# Mutating an antibody Fv against a Geovibrionaceae STAS domain-containing protein

Target, whose residues carry no prefix: MDIRAVDGRTIEITGNIKSLDDYDEIKNVSQSLVAKGADHITFNVLDSLSMVSSVIGYLIKLINVDNITIQVNVWDDRLYNLLDQLNLIELFNVHRK

Starting Fv, numbered sequentially along its heavy (H:) and light (L:) chains: VH: QVQLVQSGAEVKKPGSSVKVSCKASGGTLSDDFISWVRQAPGQGLEWMGWILPLVGVTNYAQKFQGRVIITADESSNTAYMELNSLKSEDTAVYYCAKLDLGDGDDDDDDFVVGLDIWGQGTMVTVSS VL: DIVLTQTPLSLPVSLGDQASISCRSSQSLPESRSIKTLHWYLQKPGQSPKLLIYKASNRFSGVPDRFSGSGSGTDFTLKISRVEAEDLGVYFCSQLVPILRTTFGAGTKLELK

Folding the sequences together gives this model.
């Protein structure tokens, strides 16, 4: 998985979100934006088929504990269907692209 | 194959606290959502909350907000549920259970999103 | 809050009977989610609950084919074609609701006449 901040409120993710290292990278980039004053983060998830529990839990923490608004843009229908089955579409503000 | 083993039965006085442990074997708790569910004698199942141990994030049922504290210790592969200010109505069997989110593989339409592994339960009796 | 109403609360049977248990949700999720998040558990006497049916109609591993689940929207049914002694216990429906929370029905006790 590769990750970069595109600007002060947008993160781009390519490749599959599948490991604890991927969780650590997403956490570190997101925390960097929050430390610089972001109150919203848009995640552009271009390729991932899935999302591991640690990343799901981290996004819930961002929203409910850190009071960050998010949007998760998903390009792959398999990831959309996973988040839909978990009842996370509304919470994560998921948009199909 | 994961198994969940809980601490033994406890007898408590009203106003005290109880802390029940849930130890995993054959796998790790750290990246799984662990739920706590209780059952009063002759009654149904009541969901209390969950923890994701790796992140340390929790979610509690509104009824227990302010009285329940769910924690985990990754070094011992153990989750804990602490219930404070006990009342006689808190007399119940307390279960831990793993929430199976599946692996997200779309080749398997049998993706499961339920409590698939349960501990044996811990009886907590609150008597005045 | 979503409330699951099970009927009947007690279901006396003879071995070999058919049995039918109903679960009704007080509030509809979008239909695709209501099916995908509706599960059934069996708690045998003196045991922890065990997952029986997931996503309204899918038998969990090791569950005999005499068990079947159906339904959609707010109305779900568990059927047992021929009750055996090992089937006795309390059946709970549950629903996974937003932020990965779980709600349970009150249970249906399947017991001998």
């Amino acid at each position: 998985m590769d990750i970069r901040a595109v600007d002060g409120r947008t993160i781009e993710i390519t490749g599959n979100i599948k490991s604890l290292d991927d969780y650590d990278e997403i956490k570190n980039v997101s925390q960097s934006l929050v430390a610089k004053g972001a109150d919203h983060i848009t995640f552009n998830v271009l390729d991932s088929l899935s999302m591991v529990s640690s990343v799901i839990g981290y996004l819930i923490k961002l929203i409910n504990v850190d009071n960050i608004t998010i949007q998760v843009n998903v390009w792959d229908d398999r990831l959309y269907n996973l988040l839909d089955q978990l009842n996370l579409i509304e919470l994560f503000n998921v948009h199909r692209k | 194959q994961v198994q969940l083993v809980q601490s033994g039965a406890e007898v408590k006085k009203p106003g005290s606290s109880v802390k029940v442990s849930c130890k995993a074997s054959g796998g790790t708790l750290s990246d799984d959502f662990i739920s706590w569910v209780r059952q009063a004698p002759g009654q149904g199942l009541e969901w209390m909350g969950w923890i994701l141990p790796l992140v340390g994030v929790t979610n509690y049922a509104q009824k227990f907000q302010g009285r329940v504290i769910i924690t985990a210790d990754e070094s011992s592969n153990t989750a804990y549920m602490e219930l404070n200010s006990l009342k006689s109505e808190d007399t119940a069997v307390y279960y831990c259970a793993k929430l199976d989110l599946g692996d997200g593989d779309d080749d398997d339409d049998d993706f499961v999103v339920g409590l698939d592994i349960w501990g044996q339960g811990t009886m907590v009796t609150v008597s005045s | 809050d979503i409330v699951l109403t099970q009927t009947p609360l007690s279901l006396p049977v003879s071995l070999g009977d058919q049995a039918s248990i109903s679960c009704r949700s007080s509030q509809s999720l979008p239909e695709s989610r209501s099916i995908k998040t509706l599960h059934w558990y069996l708690q045998k006497p003196g045991q922890s609950p065990k997952l029986l049916i997931y996503k309204a109609s899918n038998r969990f591993s090791g569950v005999p084919d005499r068990f079947s689940g159906s339904g959609s929207g707010t109305d779900f049914t568990l059927k047992i074609s021929r009750v055996e002694a090992e089937d006795l216990g309390v059946y709970f429906c549950s629903q996974l609701v937003p932020i990965l929370r779980t709600t349970f029905g009150a249970g249906t006790k399947l017991e001998l006449k």

All structures and binding effects described here were predicted by computation, and none is an experimental result.

## Trial 1: H:L52F and L:I99V

H:L52F with L:I99V was predicted to be harmful, so the starting design remained the parent. In CDR-H2, the phenylalanine kept the leucine's contacts with helical Ser54 and Gly57 and added Ser53, which H:Phe33 lost. In CDR-L3, the shorter valine still met Ile60 and Leu91. These modest shifts did not clearly explain the decline.

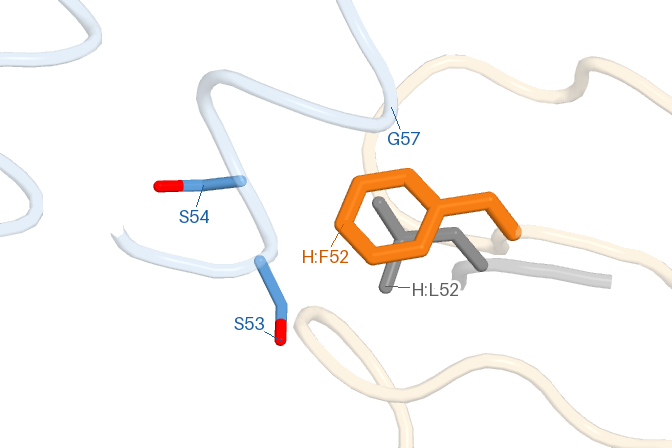
H:L52F beside Ser53, Ser54 and Gly57, with the old side chain gray, the new one orange and target residues blue. Throughout, dashed lines are the polar contacts of just the one model drawn; the description keeps to bonds found in a majority of the models.

## Trial 2: H:F33E and H:D106S

The pair H:F33E and H:D106S was predicted to be very harmful and was discarded. H:Phe33 of CDR-H1 had rested on Ser53 and Ile56, and H:Asp106 of CDR-H3 against Arg78. The mutant could not be placed reliably on the target. Putting a carboxylate against nonpolar Ile56 may have been costly, as may removing one near an arginine.

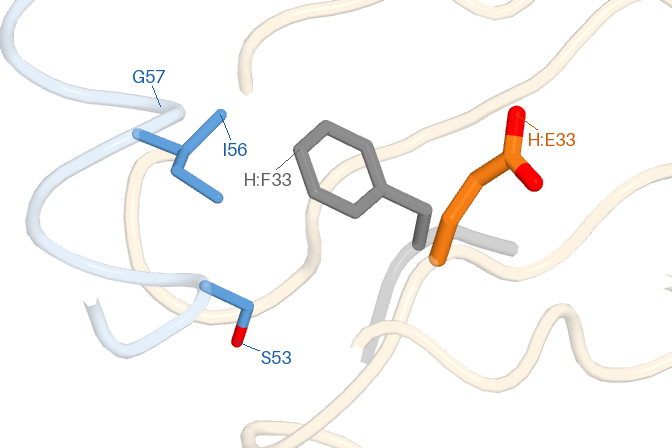
H:F33E with target Ser53, Ile56 and Gly57.

## Trial 3: H:G104P and H:V113S

H:G104P and H:V113S, both in CDR-H3, were predicted to be helpful and made a new parent. The glycine had only grazed the target, whereas proline settled against loop residue Ser50. The serine gave up most of the valine's contact with Leu86, while L:Arg33 gained hydrogen bonds to Asn87 and the Asp84 backbone. Proline restricts backbone motion and may have steadied the long loop.

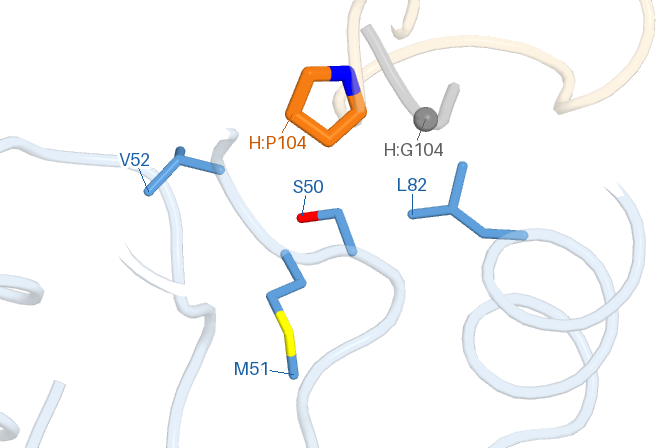
H:G104P with target Ser50, Met51, Val52 and Leu82.

## Trial 4: H:D107Y and L:P98Q

Combining H:D107Y with L:P98Q was predicted to be helpful, and both were carried forward. In CDR-H3, an aspartate with no stable contact became a tyrosine that brushed Leu49 and Arg78. In CDR-L3, glutamine touched Asn87 more lightly than proline had. Such faint contacts left the gain unexplained, although removing a charge from a very acidic loop may have mattered.

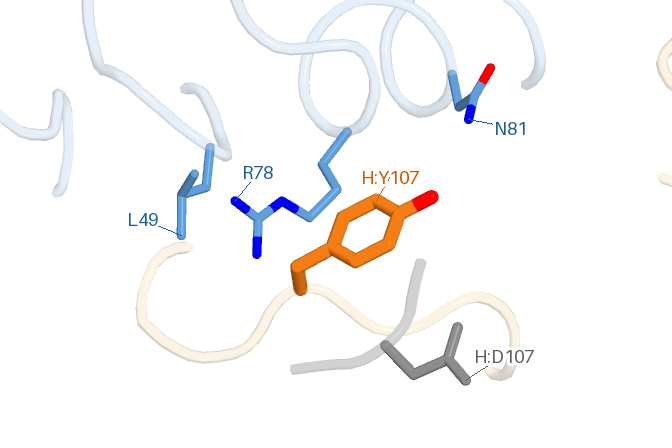
H:D107Y with target Leu49, Arg78 and Asn81.

## Trial 5: H:F33W, H:N59Y, H:D105S and H:S113I

Together, H:F33W, H:N59Y, H:D105S and H:S113I were predicted to be harmful, and none was kept. Tryptophan preserved the phenylalanine's contacts and added a hydrogen bond to Ser53, but H:Leu52 lost Ser54 and Gly57, perhaps displaced by the larger ring. H:Ser105 forfeited a salt bridge to Lys18, and H:Ile113 lost the serine's faint contact with Leu86. Position H:59 stayed marginal, near Asn64.

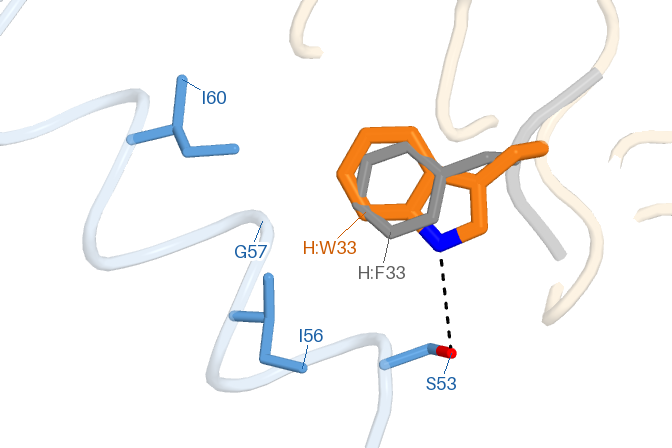
H:F33W with target Ser53, Ile56, Gly57 and Ile60.

## Trial 6: H:L52F, H:L101M, L:V97G and L:I99V

The set H:L52F, H:L101M, L:V97G and L:I99V was predicted to be helpful and became the parent. In CDR-H3, flexible methionine kept the leucine's contact with Leu86 and also reached Ser53 and Ile56, spanning two helices. H:Phe52 again added Ser53, L:Val99 retained Leu91, and L:Gly97 lay lightly against Leu86 and Asn87. Hydrogen bonds formed from the H:Asp31 backbone to Ser53 and from H:Ser113 to the Gln85 backbone.

Because H:L52F and L:I99V had been unfavorable as a pair in trial 1, the gain probably depended on the other two mutations or on the changed parent.

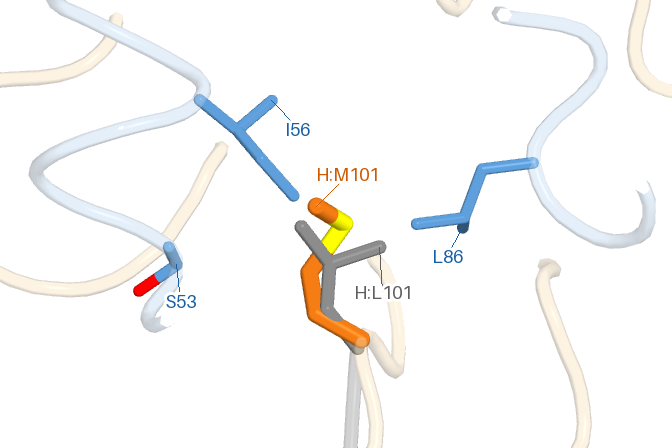
H:L101M with target Ser53, Ile56 and Leu86.

## Trial 7: H:F52W and L:L96Q

H:F52W plus L:L96Q was predicted to be severely harmful, and the parent stood. H:Phe52 had covered Ser53, Ser54 and Gly57, while L:Leu96 of CDR-L3 had leaned on Leu86 and hydrogen-bonded to Asn87 through its backbone. No trustworthy complex emerged for the mutant. Tryptophan may have been too bulky, or glutamine too polar beside Leu86.

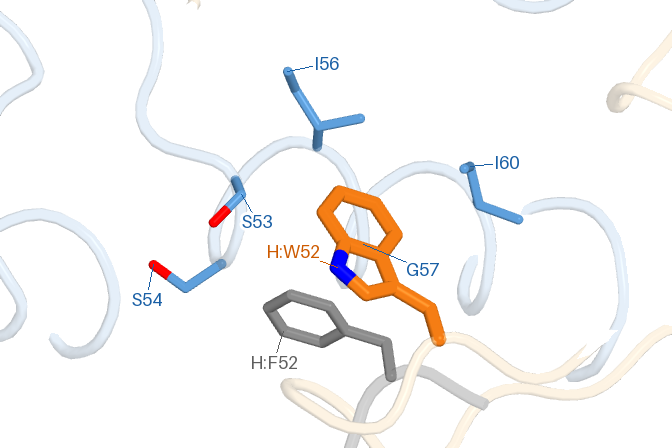
H:F52W with target Ser53, Ser54, Ile56, Gly57 and Ile60.

## Trial 8: H:D109V, H:F111Y, H:S113N and L:L96F

H:D109V, H:F111Y, H:S113N and L:L96F were jointly predicted to be very harmful and were dropped. In CDR-H3, H:Tyr111 kept Leu82 but lost Gln85 and Leu86, and H:Val109 lost a slight touch on Gln85. L:Phe96 surrendered both the Leu86 contact and the bond to Asn87. H:Asn113 preserved the bond to the Gln85 backbone and reached Leu86, but this apparently could not offset the disrupted nonpolar packing and a broken salt bridge between L:Lys36 and Asp84.

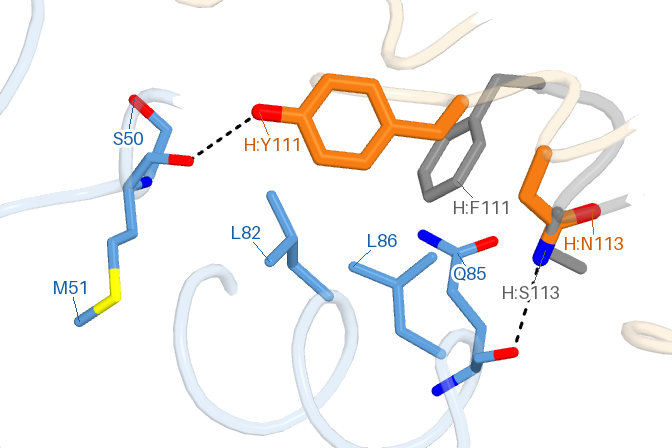
H:F111Y and H:S113N with target Ser50, Met51, Leu82, Gln85 and Leu86.

## Trial 9: H:W50V, H:F52I, H:P104W and H:S113Y

The combination of H:W50V, H:F52I, H:P104W and H:S113Y was predicted to be highly harmful and was set aside. The smaller CDR-H2 side chains covered less helix, with H:Val50 losing Ile60 and H:Ile52 losing Ser54. H:Trp104 met Ser50 and Leu82 but gave up the proline's contacts with Lys18 and Val52 and its backbone bond to Ser50. H:Tyr113 lost hold of Gln85. Any of these losses could have contributed.

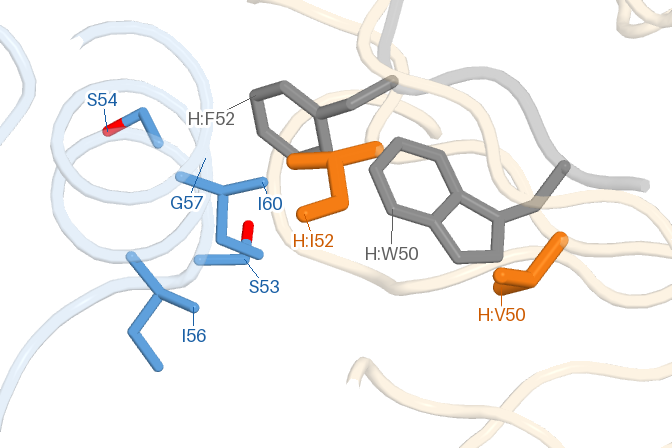
H:F52I and H:W50V with target Ser53, Ser54, Ile56, Gly57 and Ile60.

## Trial 10: H:F33L and H:V55G

H:F33L with H:V55G was predicted to be harmless but no improvement, so the parent was retained. Leucine lost the phenylalanine's contacts with Ile56 and Ile60. In CDR-H2, the valine had touched Tyr23, Gly57, Tyr58 and Lys61, whereas glycine only skimmed Tyr23. H:Phe52 picked up both isoleucines, suggesting that one hydrophobic side chain could stand in for another.

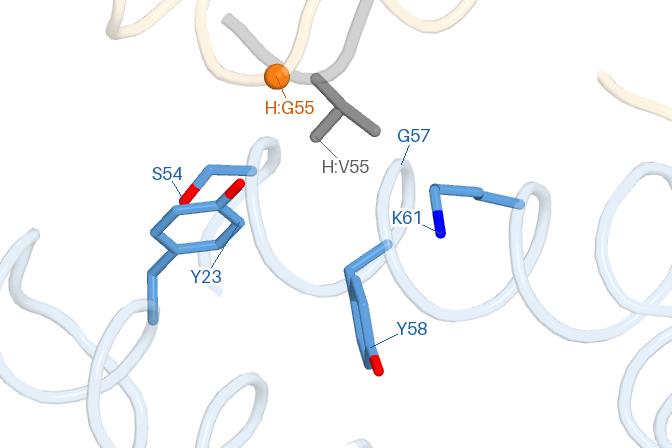
H:V55G with target Tyr23, Ser54, Gly57, Tyr58 and Lys61.

## Trial 11: H:S113I and L:L29S

Pairing H:S113I with L:L29S was predicted to be harmful, and neither was adopted. Isoleucine lay against Gln85 and Leu86 but had no hydroxyl to bond with the Gln85 backbone. In CDR-L1, serine lost the leucine's faint contact with Asn87. H:Met101 also left Ile56, H:Phe52 left Gly57 and H:Asp31 released Ser53, so the cost may have come from a wider shift in fit.

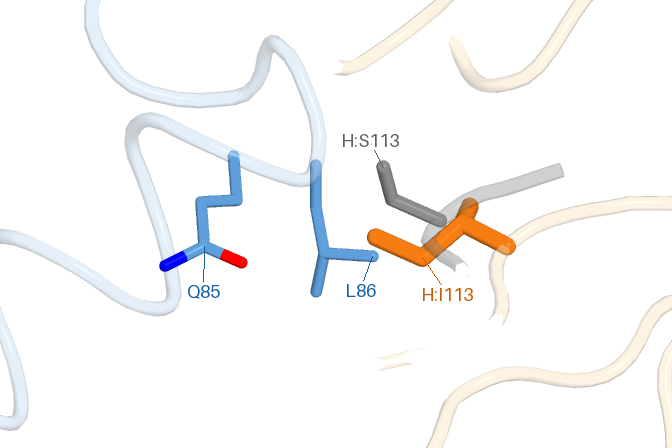
H:S113I with target Gln85 and Leu86.

## Trial 12: H:Y107N and H:D109Y

The CDR-H3 mutations H:Y107N and H:D109Y were predicted to be neutral and were not carried forward. H:Tyr107 had covered Leu49 and Ser50, while asparagine merely brushed Leu49. H:Tyr109, replacing a peripheral aspartate, met Arg78 and Leu82 and hydrogen-bonded to the Leu49 backbone, though H:Pro104 lost its bond to Ser50. Moving the aromatic ring along the loop seemed an even trade.

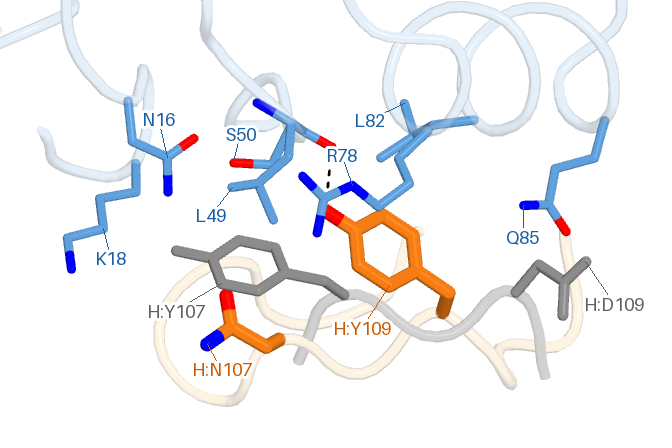
H:D109Y and H:Y107N with target Asn16, Lys18, Leu49, Ser50, Arg78, Leu82 and Gln85.

## Trial 13: H:V55Y, H:D105E, L:K55Q and L:L100E

H:V55Y, H:D105E, L:K55Q and L:L100E were predicted to be very harmful as a group, leaving the parent unchanged. The mutant's position on the target was too uncertain to assign contacts. L:Leu100 of CDR-L3 had nestled among Ile60, Leu86 and Leu88, where a charge would probably be costly. Tyrosine may also have crowded the valine's site near Gly57. The other mutations altered the partners of Lys18 and Gln85.

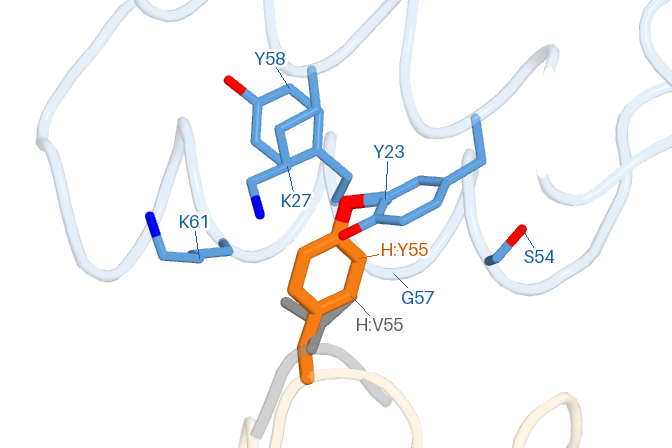
H:V55Y with target Tyr23, Lys27, Ser54, Gly57, Tyr58 and Lys61.

## Trial 14: H:Y107T and L:L96P

H:Y107T and L:L96P together were predicted to be strongly harmful and were rejected. Threonine lost the tyrosine's contacts with Leu49 and Ser50. Proline, which lacks a backbone NH, kept neither the bond to Asn87 nor the Leu86 contact. H:Phe111 and H:Ser113 also loosened from Gln85, suggesting that the disturbance spread into CDR-H3.

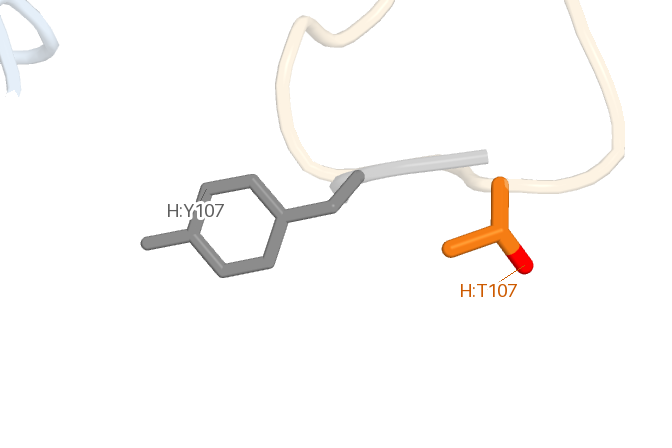
H:Y107T, with the parent laid onto the new pose and no target residue near enough to draw.

## Trial 15: H:D105Y and L:G97P

A very harmful effect was predicted for H:D105Y with L:G97P, and the parent was kept. Tyrosine traded the Lys18 salt bridge for contacts with Asn16, Ile17, Lys18 and Ser50 and a bond to the Ile17 backbone. L:Pro97 gained a backbone bond to Asn87. However, H:Phe33 and H:Met101 both lost Ile56, and H:Asp31 released Ser53. The new contacts may have come at the expense of the central fit.

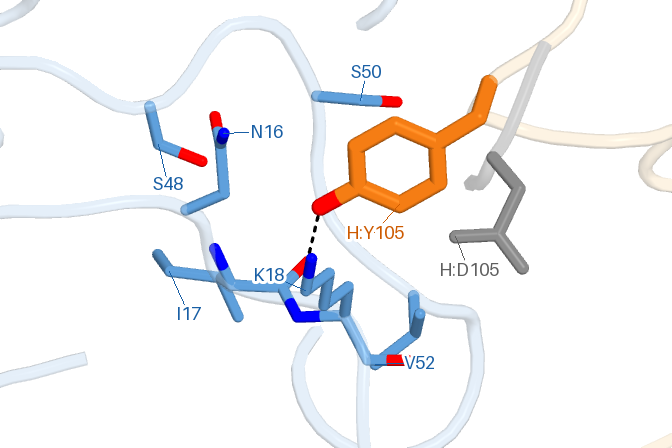
H:D105Y with target Asn16, Ile17, Lys18, Ser48, Ser50 and Val52.

## Trial 16: H:D105E, H:D109A, H:S113T and L:S32R

H:D105E, H:D109A, H:S113T and L:S32R were predicted to be harmless overall, without displacing the parent. Glutamate touched Lys18 but formed no salt bridge. Threonine met Gln85 and Leu86 without the serine's hydrogen bond. H:Ala109 and L:Arg32 lost faint contacts with Gln85 and Asp84, respectively, and L:Lys36 lost its salt bridge to Asp84. These polar links therefore appeared dispensable in this combination.

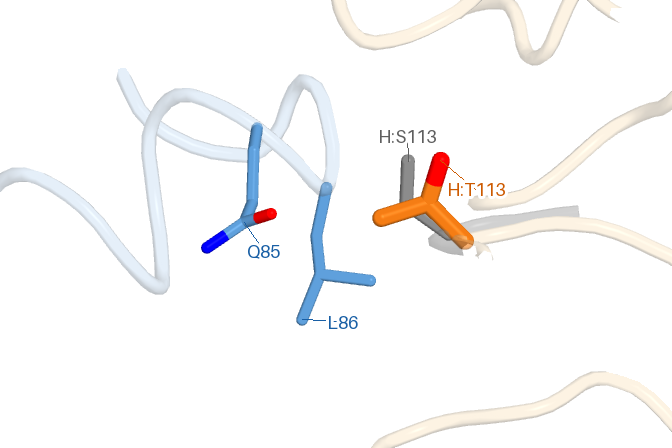
H:S113T with target Gln85 and Leu86.

## The resulting design

The best design was the one from trial 6, carrying H:L52F, H:L101M, H:G104P, H:D107Y, H:V113S, L:V97G, L:P98Q and L:I99V. It was predicted to be a large improvement on the start, with a confidently modelled interface. Since mutations always came in groups, none could be credited alone.

Final sequence: VH: QVQLVQSGAEVKKPGSSVKVSCKASGGTLSDDFISWVRQAPGQGLEWMGWIFPLVGVTNYAQKFQGRVIITADESSNTAYMELNSLKSEDTAVYYCAKLDMGDPDDYDDDFVSGLDIWGQGTMVTVSS VL: DIVLTQTPLSLPVSLGDQASISCRSSQSLPESRSIKTLHWYLQKPGQSPKLLIYKASNRFSGVPDRFSGSGSGTDFTLKISRVEAEDLGVYFCSQLGQVLRTTFGAGTKLELK

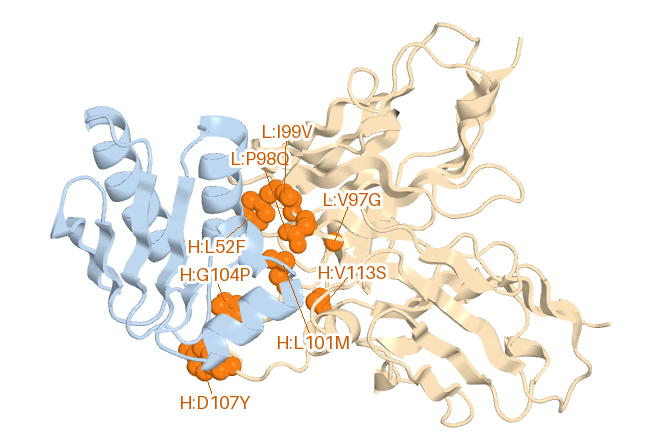
The final complex, with the target pale blue, the binder pale orange and side chains that differ from the start as orange spheres.

## What the target wants from a binder

The predictions favored hydrophobic cover for the helical face from Ser53 to Lys61 and the neighboring Leu86 patch. Aromatic H:Phe33, H:Trp50 and H:Phe52 covered the first, H:Phe111, L:Leu96 and L:Leu100 covered the second, and flexible H:Met101 joined them. Every unfavorable variant of the final design that could be modelled with confidence in trials 8, 9, 11 and 15 lost the contact between H:Met101 and Ile56.

Around this core, the predictions favored proline at H:104, a tyrosine near Leu49, and a small hydroxyl side chain at H:113. Basic L:Arg33 suited acidic Asp84 and Glu90, and an acidic residue at H:105 suited Lys18, although that salt bridge was not essential.

The changes to avoid, each seen only in combinations, were charges at H:33 or L:100, tryptophan at H:33 or H:52, replacement of L:Leu96, and larger side chains such as isoleucine or tyrosine at H:113. Extra contacts at the rim were not predicted to pay when the core loosened.